# Single-residue edits to a nanobody directed at a Streptomyces primase/polymerase domain

The target is the N-terminal region of a bifunctional DNA primase/polymerase from Streptomyces. The site considered here is mostly helical, bringing together segments from the early part of the supplied sequence, a helix near its end and the adjoining loops.

Target sequence: MAGWAEHGVALLPLGVRFDALRVPGRLVHTAVGSDEPATVGAALRDWLHGPVVRDVRTGDGSGCYYALVAPYALCTPCAPWEESVGRLGAGTYLGVPRIGSQVSPVTFWAVRPEHPGHLCDPIRLAALLSTAETLDAVQP

The binder is a nanobody (VHH) of 115 residues.

Starting sequence: QLQLVESGGGLVQAGGSMRLSCAASRNIGDYIMGWHRQAPGKQRELVAKIAFFSTHYADSVKGRFTISRDNTKNTVYLQMNSLKVEDTAVYYCAAQDMVTGQEYWGQGTQVTVSS

Structure prediction before any mutation:
């Protein structure tokens, strides 16, 4: 295992300053039309307007993305994807890349935080997923 | 109100190439952009769609047509290569708001492919 303490992540509590919406990597890549980190990062930055952590080891081999949202933020339009999109909140922790360290080989900022309170819009996350369906995304 | 204006149509010989443009009256980043076409006596059919970097093409144009966009110019393009007489149609630009679902359509531009 890589030296996580020196190259790795910090565990931050959810439900205090933010929650996370966990999205399977395949859904993000289908919606964006690319799996290249720079391309996905630019698309998510421009669309979600908030920080996103990439985790490459979880899921069905595509890993996942964690979109940081306001604590207890509602996303009623996310309901059709509840089986795929998970909400992580109070009582849990999220590993985020440490600023100033080498990036963990499995966890990194797809979209870096820009300032305190810079958080993703969960309605735009739902629209992103709906857009993938509208485009008839046959290639996960 | 999003307005869409197509340009670039005209006459081209079979086997040739043509590029259509669709200028939008405002930022297109929030829209699924697309091209449809309607040949004489036929129903309008989807040709291509794009959102972000994700694209979808009708089977009849795959490998020959490429949709792209330039958000800084609020413009969507359809590069059409290896044109066939069967591609003769009026081509329409369309936009669908990703959040609300509202649709917008251009006036169309004629493409005629001669043998």
């Amino acid at each position: 295992m890589a030296g996580w303490a020196e190259h790795g992540v910090a565990l931050l509590p959810l439900g205090v300053r933010f929650d996370a919406l966990r999205v399977p990597g395949r859904l993000v890549h289908t919606a964006v039309g690319s799996d290249e980190p720079a391309t996905v990062g630019a698309a998510l930055r421009d669309w979600l307007h908030g920080p996103v952590v990439r985790d490459v080891r979880t899921g069905d081999g595509s890993g996942c993305y964690y979109a940081l949202v306001a604590p207890y933020a509602l996303c009623t339009p996310c309901a059709p994807w509840e089986e795929s999109v998970g909400r992580l909140g109070a009582g849990t922790y999220l590993g985020v890349p440490r600023i100033g360290s080498q990036v963990s080989p499995v966890t990194f900022w797809a979209v870096r935080p820009e300032h305190p309170g810079h958080l993703c819009d969960p309605i735009r996350l739902a629209a992103l997923l709906s857009t993938a369906e509208t485009l008839d995304a046959v290639q996960p | 109100q999003l307005q869409l204006v197509e340009s670039g149509g005209g006459l081209v010989q079979a086997g040739g190439s043509m590029r259509l443009s669709c200028a939008a009256s405002r930022n297109i980043g929030d829209y699924i952009m697309g091209w449809h076409r309607q040949a004489p006596g036929k129903q309008r059919e989807l040709v291509a769609k794009i959102a972000f970097f994700s694209t979808h093409y009708a089977d009849s144009v795959k490998g020959r047509f490429t949709i792209s966009r330039d958000n800084t110019k609020n413009t969507v393009y359809l590069q059409m290569n290896s044109l066939k007489v069967e591609d003769t149609a009026v081509y329409y630009c369309a936009a669908q708001d990703m959040v609300t679902g509202q649709e917008y359509w251009g006036q169309g531009t004629q493409v005629t492919v001669s043998s």

Residues are numbered sequentially along each chain, without an antibody numbering scheme. All structures and effects on binding described here are computed, not measured.

In the starting model, the nanobody's three complementarity-determining regions (CDRs) all meet the target. CDR1 touches target Trp47, Arg124, Thr131 and Thr134. CDR2 hydrogen-bonds to the backbone of target Thr30 and Val32 and also reaches Thr39, Trp47, Leu128 and Leu135, while CDR3 rests against target Trp47 and Thr131. Each round makes one edit to the best design so far, called the parent, and is judged against it.

## Round 1: Met98Asn

Met98 in CDR3 lies against target Trp47 and Thr131, and the edit replaces it with the shorter, polar asparagine. The variant comes out far behind in the prediction and is dropped. No reliable bound arrangement emerges, so its contacts are unknown. An amide is probably a poor substitute for a flexible, nonpolar chain beside the tryptophan ring.

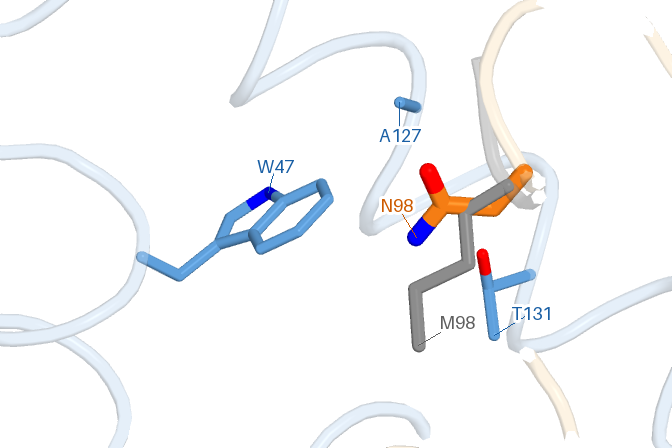
Met98Asn laid onto the parent's pose, with the old side chain in gray, the new one in orange and target Trp47, Ala127 and Thr131 in blue. Dashes in these pictures mark polar contacts in a single prediction; only those that persist from model to model count as bonds in the text.

## Round 2: Phe52Met

Methionine takes the place of CDR2 Phe52, whose ring sits among target Val32, Trp47 and Leu128. This edit is predicted to weaken binding greatly, and phenylalanine stays. The variant cannot be placed on the target with confidence. Since both residues are hydrophobic, the loss suggests that this patch needs the broad, rigid shape of a ring as well as nonpolar character.

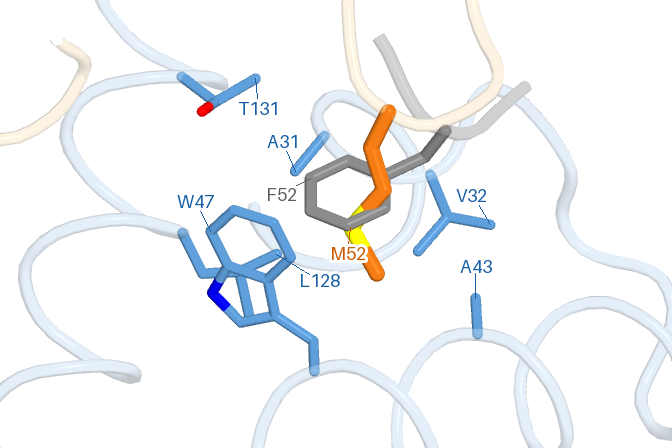
Phe52Met among target Ala31, Val32, Ala43, Trp47, Leu128 and Thr131.

## Round 3: Ser54Met

Ser54 in CDR2 hydrogen-bonds to the backbone of target Thr30, and its own backbone pairs with that of target Val32. With methionine here, the modelled interaction gets much weaker, so the parent is kept. The variant's position on the target is uncertain. One plausible cause is that methionine has no side-chain hydrogen-bond donor to offer the target backbone.

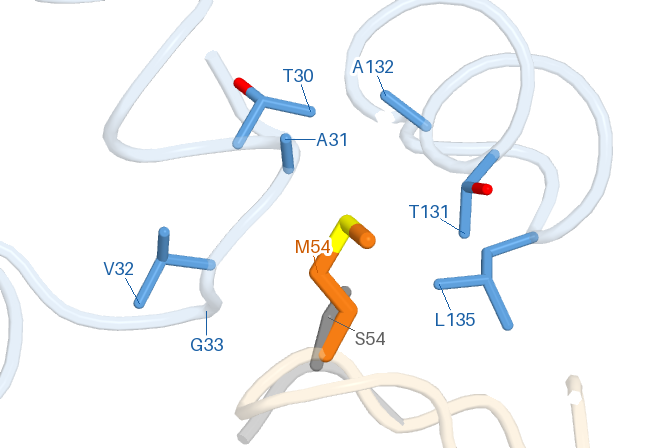
Ser54Met laid onto the parent's pose, near target Thr30 to Gly33, Thr131, Ala132 and Leu135.

## Round 4: Ala51Val

The methyl group of CDR2 Ala51 touches target Leu135, and valine enlarges it into a branched, still nonpolar side chain. The variant underperforms in silico and is set aside. It has no well-defined binding mode to inspect, but the extra bulk may crowd a spot where the loop lies close to the target helix.

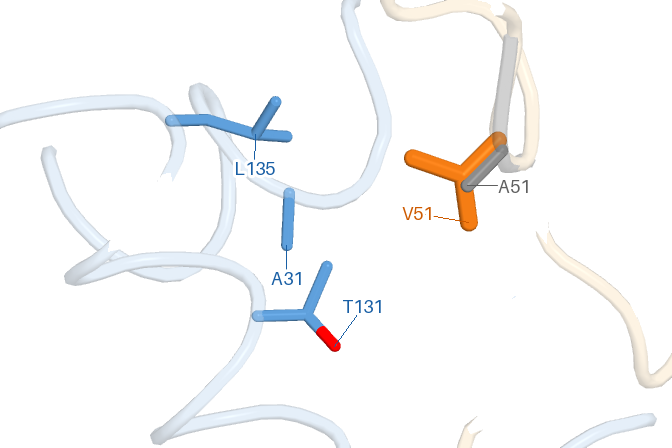
Ala51Val beside target Ala31, Thr131 and Leu135.

## Round 5: Ala51Gln

The same alanine, next to target Leu135, now becomes the longer, polar glutamine. The edit is expected to hurt severely and is not retained. Again the model settles on no dependable complex. Glutamine would need more room than alanine and would bring an amide up against a leucine, and either feature could be costly.

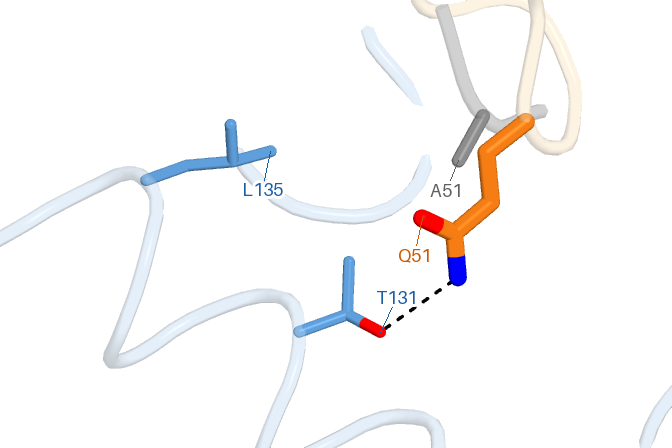
Ala51Gln with target Thr131 and Leu135.

## Round 6: Ala51Thr

Threonine, similar in shape to valine but bearing a hydroxyl, replaces Ala51 at its contact with target Leu135. The prediction puts this variant far behind the parent, which stands. Its bound geometry is unresolved. Taken together, the edits at position 51 suggest that added size is unfavorable and that added polarity compounds the penalty.

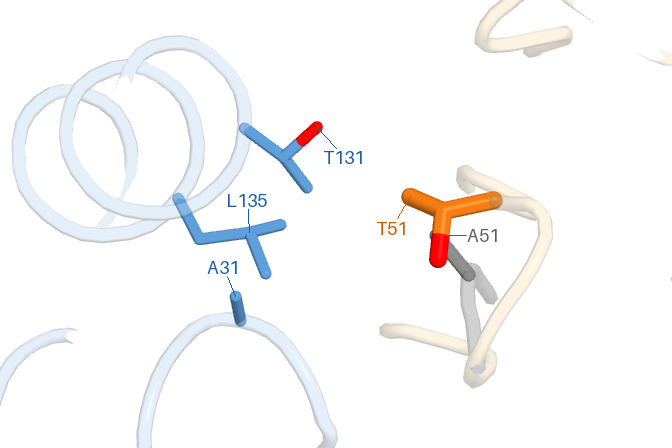
Ala51Thr next to target Ala31, Thr131 and Leu135.

## Round 7: Ser54Arg

Ser54, the hydrogen-bonding partner of the target backbone at Thr30 and Val32, becomes a long, positively charged arginine. Predicted binding is essentially unchanged, and serine is kept.

Arg54 retains a hydrogen bond to the backbone of target Thr30 and lies against Thr30, Ala132 and Leu135, but the backbone pairing with Val32 is lost. Elsewhere, binder Lys49 gains a hydrogen bond to the backbone of target Thr134, and contact with target Thr131 passes from binder Ile32 to Phe52. These changes appear to cancel. The contrast with methionine suggests that a long side chain is acceptable here if it can donate hydrogen bonds.

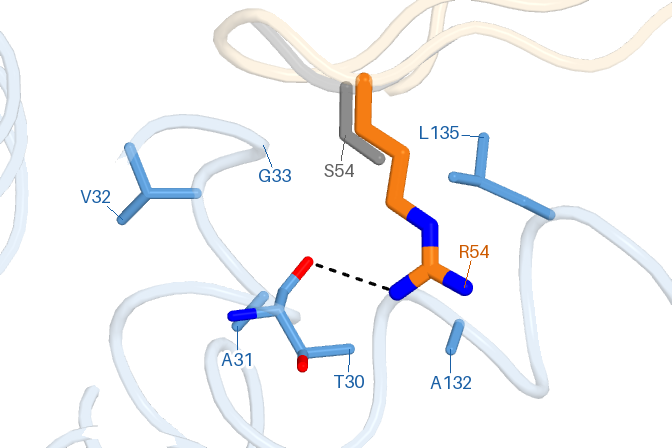
Ser54Arg alongside target Thr30 to Gly33, Ala132 and Leu135.

## Round 8: Asp30Val

Asp30 in CDR1 touches target Trp47 and forms a salt bridge with target Arg124. Exchanging it for valine is predicted to weaken binding sharply, and the edit is discarded. No trustworthy placement of the variant is found. Valine cannot make the salt bridge, which may matter in this parent, although its branched side chain could also disturb the shape of the loop.

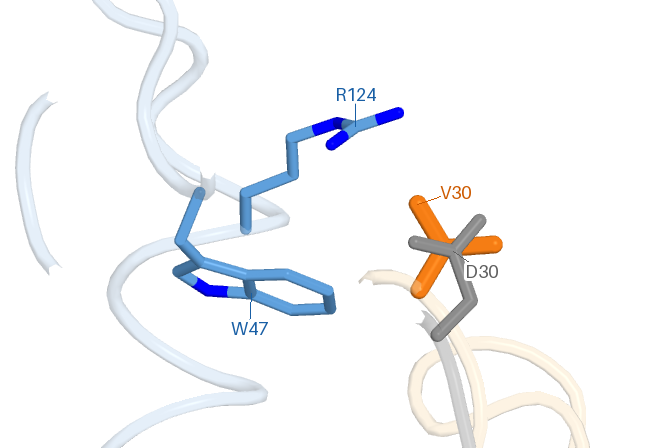
Asp30Val with target Trp47 and Arg124.

## Round 9: Ser54Ile

Branched, nonpolar isoleucine replaces Ser54 beside the backbone of target Thr30 and Val32. In silico, the variant underperforms by a wide margin, leaving the starting design as the parent. The complex is too uncertain for contacts to be assigned. With methionine and isoleucine both disfavored and arginine tolerated, hydrogen bonding seems to count for more than size at this position.

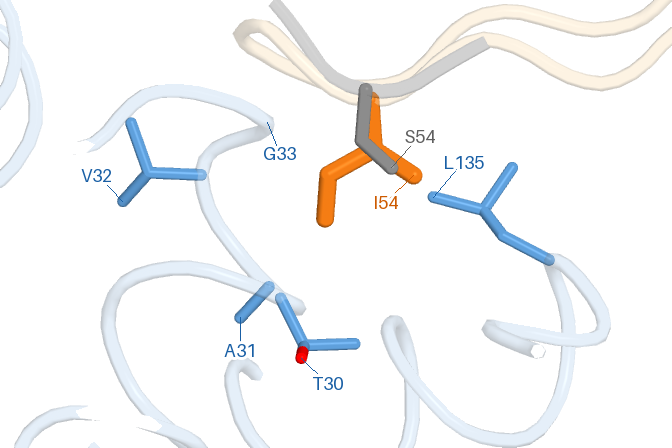
Ser54Ile laid onto the parent's pose, beside target Thr30 to Gly33 and Leu135.

## Round 10: Phe53Leu

Phe53 in CDR2 rests on target Val32 and Thr39 and makes a backbone-to-backbone hydrogen bond with Val32. The edit substitutes the smaller, aliphatic leucine. This variant comes out ahead in the prediction and becomes the parent.

Leu53 preserves the backbone hydrogen bond and now packs against target Gly33 in place of Val32 and Thr39. Leucine may fit more comfortably along this target loop, where glycine leaves the main chain accessible, but the contacts alone do not clearly explain the gain.

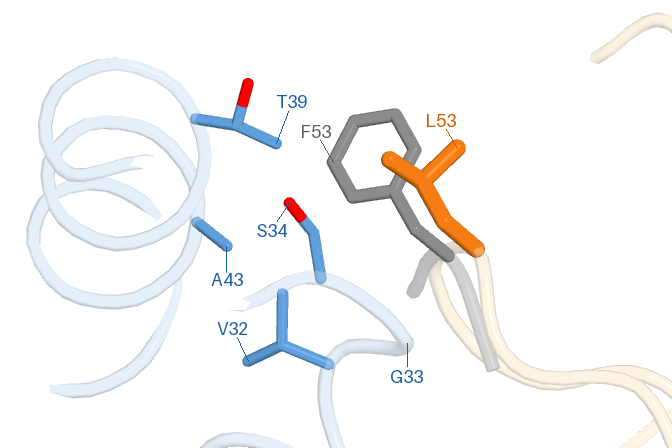
Phe53Leu near target Val32, Gly33, Ser34, Thr39 and Ala43.

## Round 11: Val99Phe

Val99 in CDR3 contacts only target Trp47, and the edit puts a large aromatic ring in its place. The modelled interaction gets much stronger, and Val99Phe is carried forward with Phe53Leu.

Phe99 still meets target Trp47 and extends to Ile123, Arg124 and Ala127. The ring probably covers a largely nonpolar surface between the tryptophan and the helix that valine is too short to span. Binder Phe52 also gains contact with target Thr131. The improvement comes despite several losses: binder Asp30 gives up its salt bridge to target Arg124, and target Leu135 loses both its packing with binder Lys49 and a hydrogen bond between its backbone and binder His56.

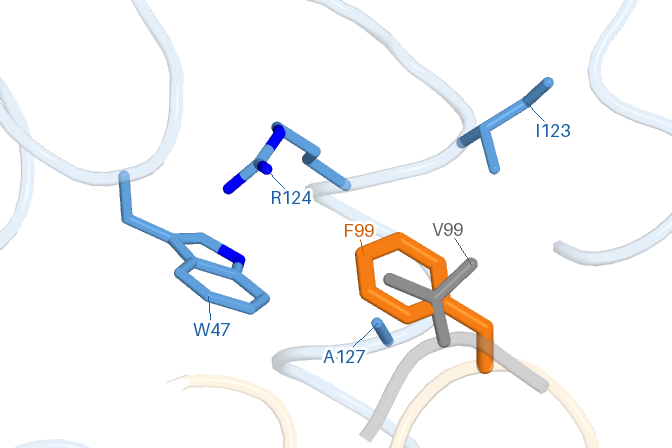
Val99Phe with target Trp47, Ile123, Arg124 and Ala127.

## Round 12: His56Arg

In the current parent, CDR2 His56 only grazes target Leu135. Replacing it with arginine is predicted to strengthen binding, and the edit joins the parent.

Arg56 lies against target Leu135, hydrogen-bonds to its backbone and forms a salt bridge with target Asp136. Its greater reach and dependable positive charge likely suit this acidic end of the helix. Binder Lys49 also regains contact with target Leu135, and binder Ser54 adds hydrogen bonds to the backbone of target Ala31 and Gly33, so some of the benefit may come from better seating of CDR2 as a whole.

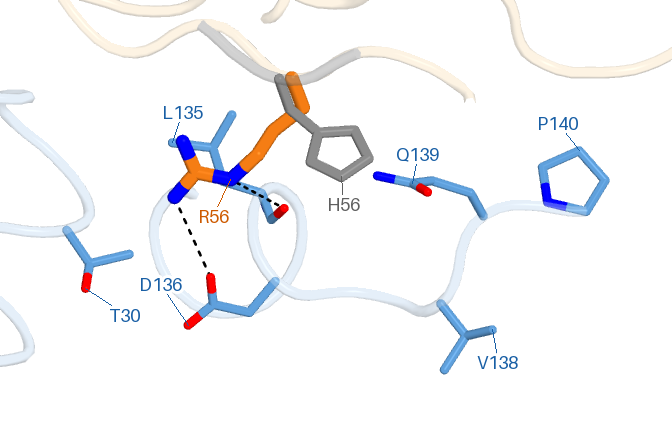
His56Arg among target Thr30, Leu135, Asp136 and Val138 to Pro140.

## Round 13: Phe99Asp

Small, negatively charged aspartate replaces Phe99, which spans target Trp47, Ile123, Arg124 and Ala127. The variant falls far behind in the prediction, so phenylalanine remains. Asp99 forms a salt bridge with target Arg124 but keeps none of the ring's packing. Along with the valine comparison, this implies that nonpolar coverage is worth more here than pairing with the nearby charge.

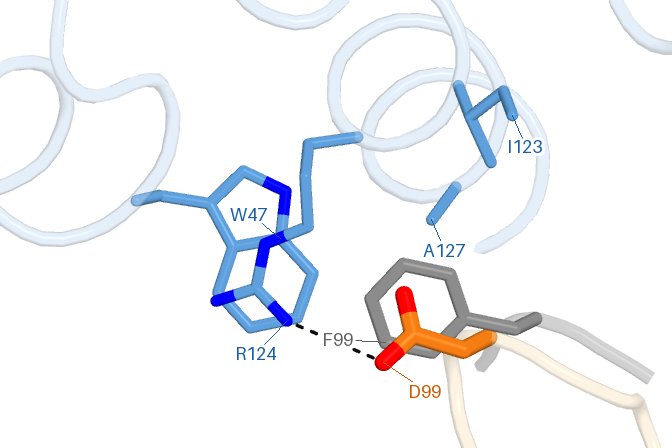
Phe99Asp beside target Trp47, Ile123, Arg124 and Ala127.

## Round 14: Tyr57Leu

Tyr57 in CDR2, which makes only glancing contact with target Gln139, becomes leucine. The modelled interaction is about as strong as before, and the edit is not adopted. Leu57 has no persistent target contact, and binder Lys49 no longer packs against target Leu135. Neither that packing nor the tyrosine ring appears to contribute much.

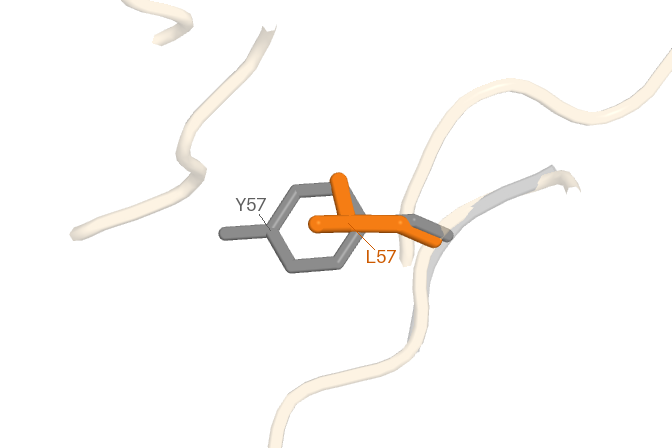
Tyr57Leu, with no target residue close enough to be drawn.

## Round 15: Ala58Ser

Ala58 in CDR2 has no lasting contact with the target, and serine adds a hydroxyl to it. Variant and parent come out roughly level in the prediction, so alanine stays. Ser58 does not engage the target steadily either, presumably because so short a side chain has no partner within reach.

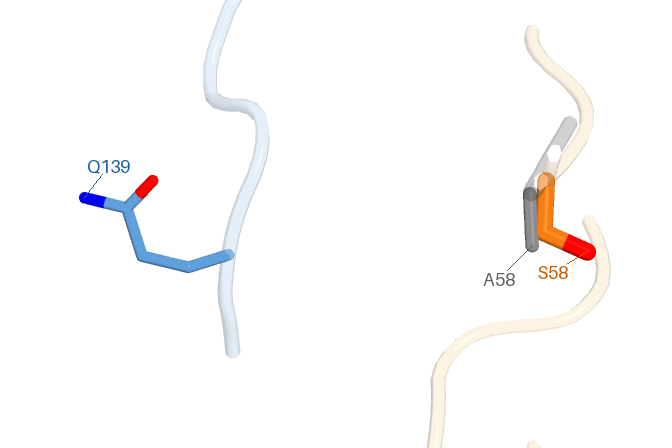
Ala58Ser and target Gln139.

## Round 16: Ile32Leu

Binder Ile32 in CDR1 sits against target Thr131 and Thr134, and the edit swaps it for its isomer leucine. This is expected neither to help nor to hurt appreciably, and the parent is unchanged. Leu32 touches target Thr134 and Leu135, while binder Leu46 picks up a contact with target Gln139. The packing seems simply to shift along the helix into an arrangement of similar value.

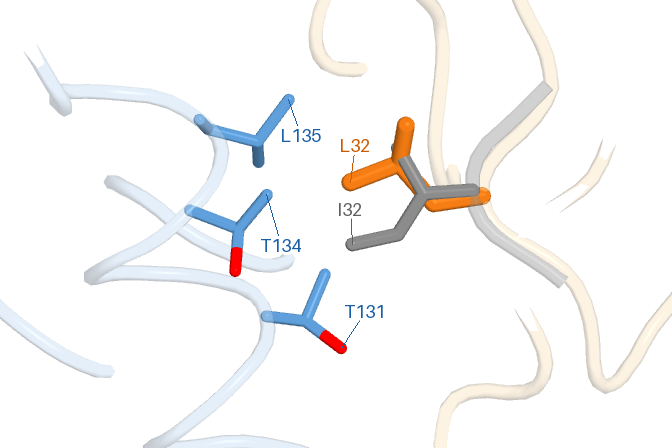
Ile32Leu against target Thr131, Thr134 and Leu135.

## Round 17: Gly29Lys

Gly29 in CDR1 just brushes target Trp47, and lysine introduces a long, positively charged side chain there. The variant performs much like the parent in silico and is not taken forward. Lys29 does form a salt bridge with target Asp46. An ion pair at the rim of an interface competes with water and restrains a flexible side chain, which may explain the lack of net gain.

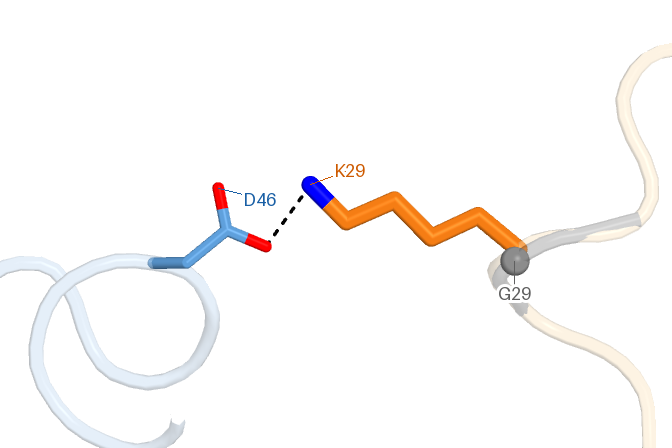
Gly29Lys with target Asp46.

## Round 18: Tyr57Met

Flexible methionine replaces Tyr57 at its marginal contact with target Gln139. Predicted binding holds about steady, and tyrosine is retained. Like leucine, Met57 makes no consistent contact with the target, and the packing of binder Lys49 on target Leu135 is again lost. Both variants point to a peripheral role for position 57.

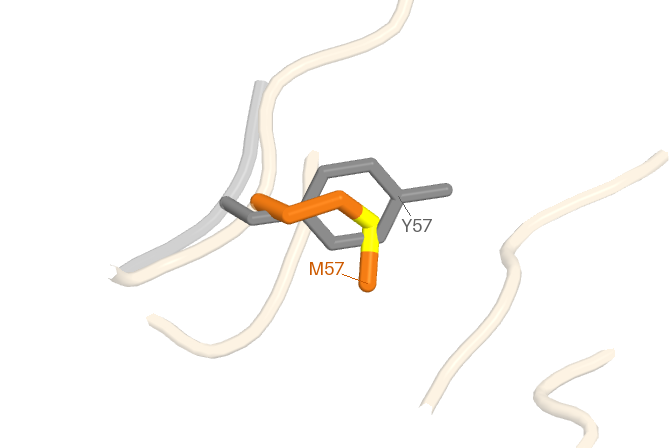
Tyr57Met, with no target residue near enough to appear.

## The resulting design

The best design overall is the variant from round 12, which carries Phe53Leu/His56Arg/Val99Phe. It comes out far ahead of the starting nanobody in the prediction, and its interface is modelled with confidence.

Final sequence: QLQLVESGGGLVQAGGSMRLSCAASRNIGDYIMGWHRQAPGKQRELVAKIAFLSTRYADSVKGRFTISRDNTKNTVYLQMNSLKVEDTAVYYCAAQDMFTGQEYWGQGTQVTVSS

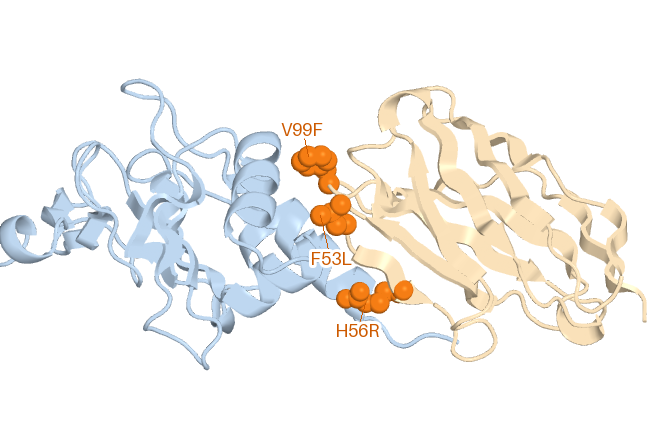
The whole final complex, with the target in pale blue, the binder in pale orange and the Phe53Leu/His56Arg/Val99Phe side chains as orange spheres.

## What the predictions favor against this target

The predictions favor broad hydrophobic coverage around target Trp47. Binder Phe52 links that residue to target Val32 and Leu128, binder Phe99 links it to the helix at Ile123, Arg124 and Ala127, and binder Met98 adds further packing on the tryptophan. Aromatic rings are preferred at positions 52 and 99, whereas leucine does better than phenylalanine at position 53.

Around this core, the models favor close contact by CDR2: a small alanine at 51 against target Leu135, backbone pairing between position 53 and target Val32, a hydrogen-bond donor such as serine at 54, and an arginine at 56 that reaches target Asp136. Aspartate is preferred to valine at binder position 30, although its salt bridge is absent from the final model and the comparison applies to the starting design.

The edits to avoid, by these predictions, are short polar or acidic residues at 98 and 99, loss of the ring at 52, larger side chains at 51 and nonpolar ones at 54. The substitutions tried at binder positions 29, 32, 57 and 58 make little difference. A new salt bridge alone is not enough, and the one that accompanies stronger predicted binding comes together with packing and a hydrogen bond to the target backbone.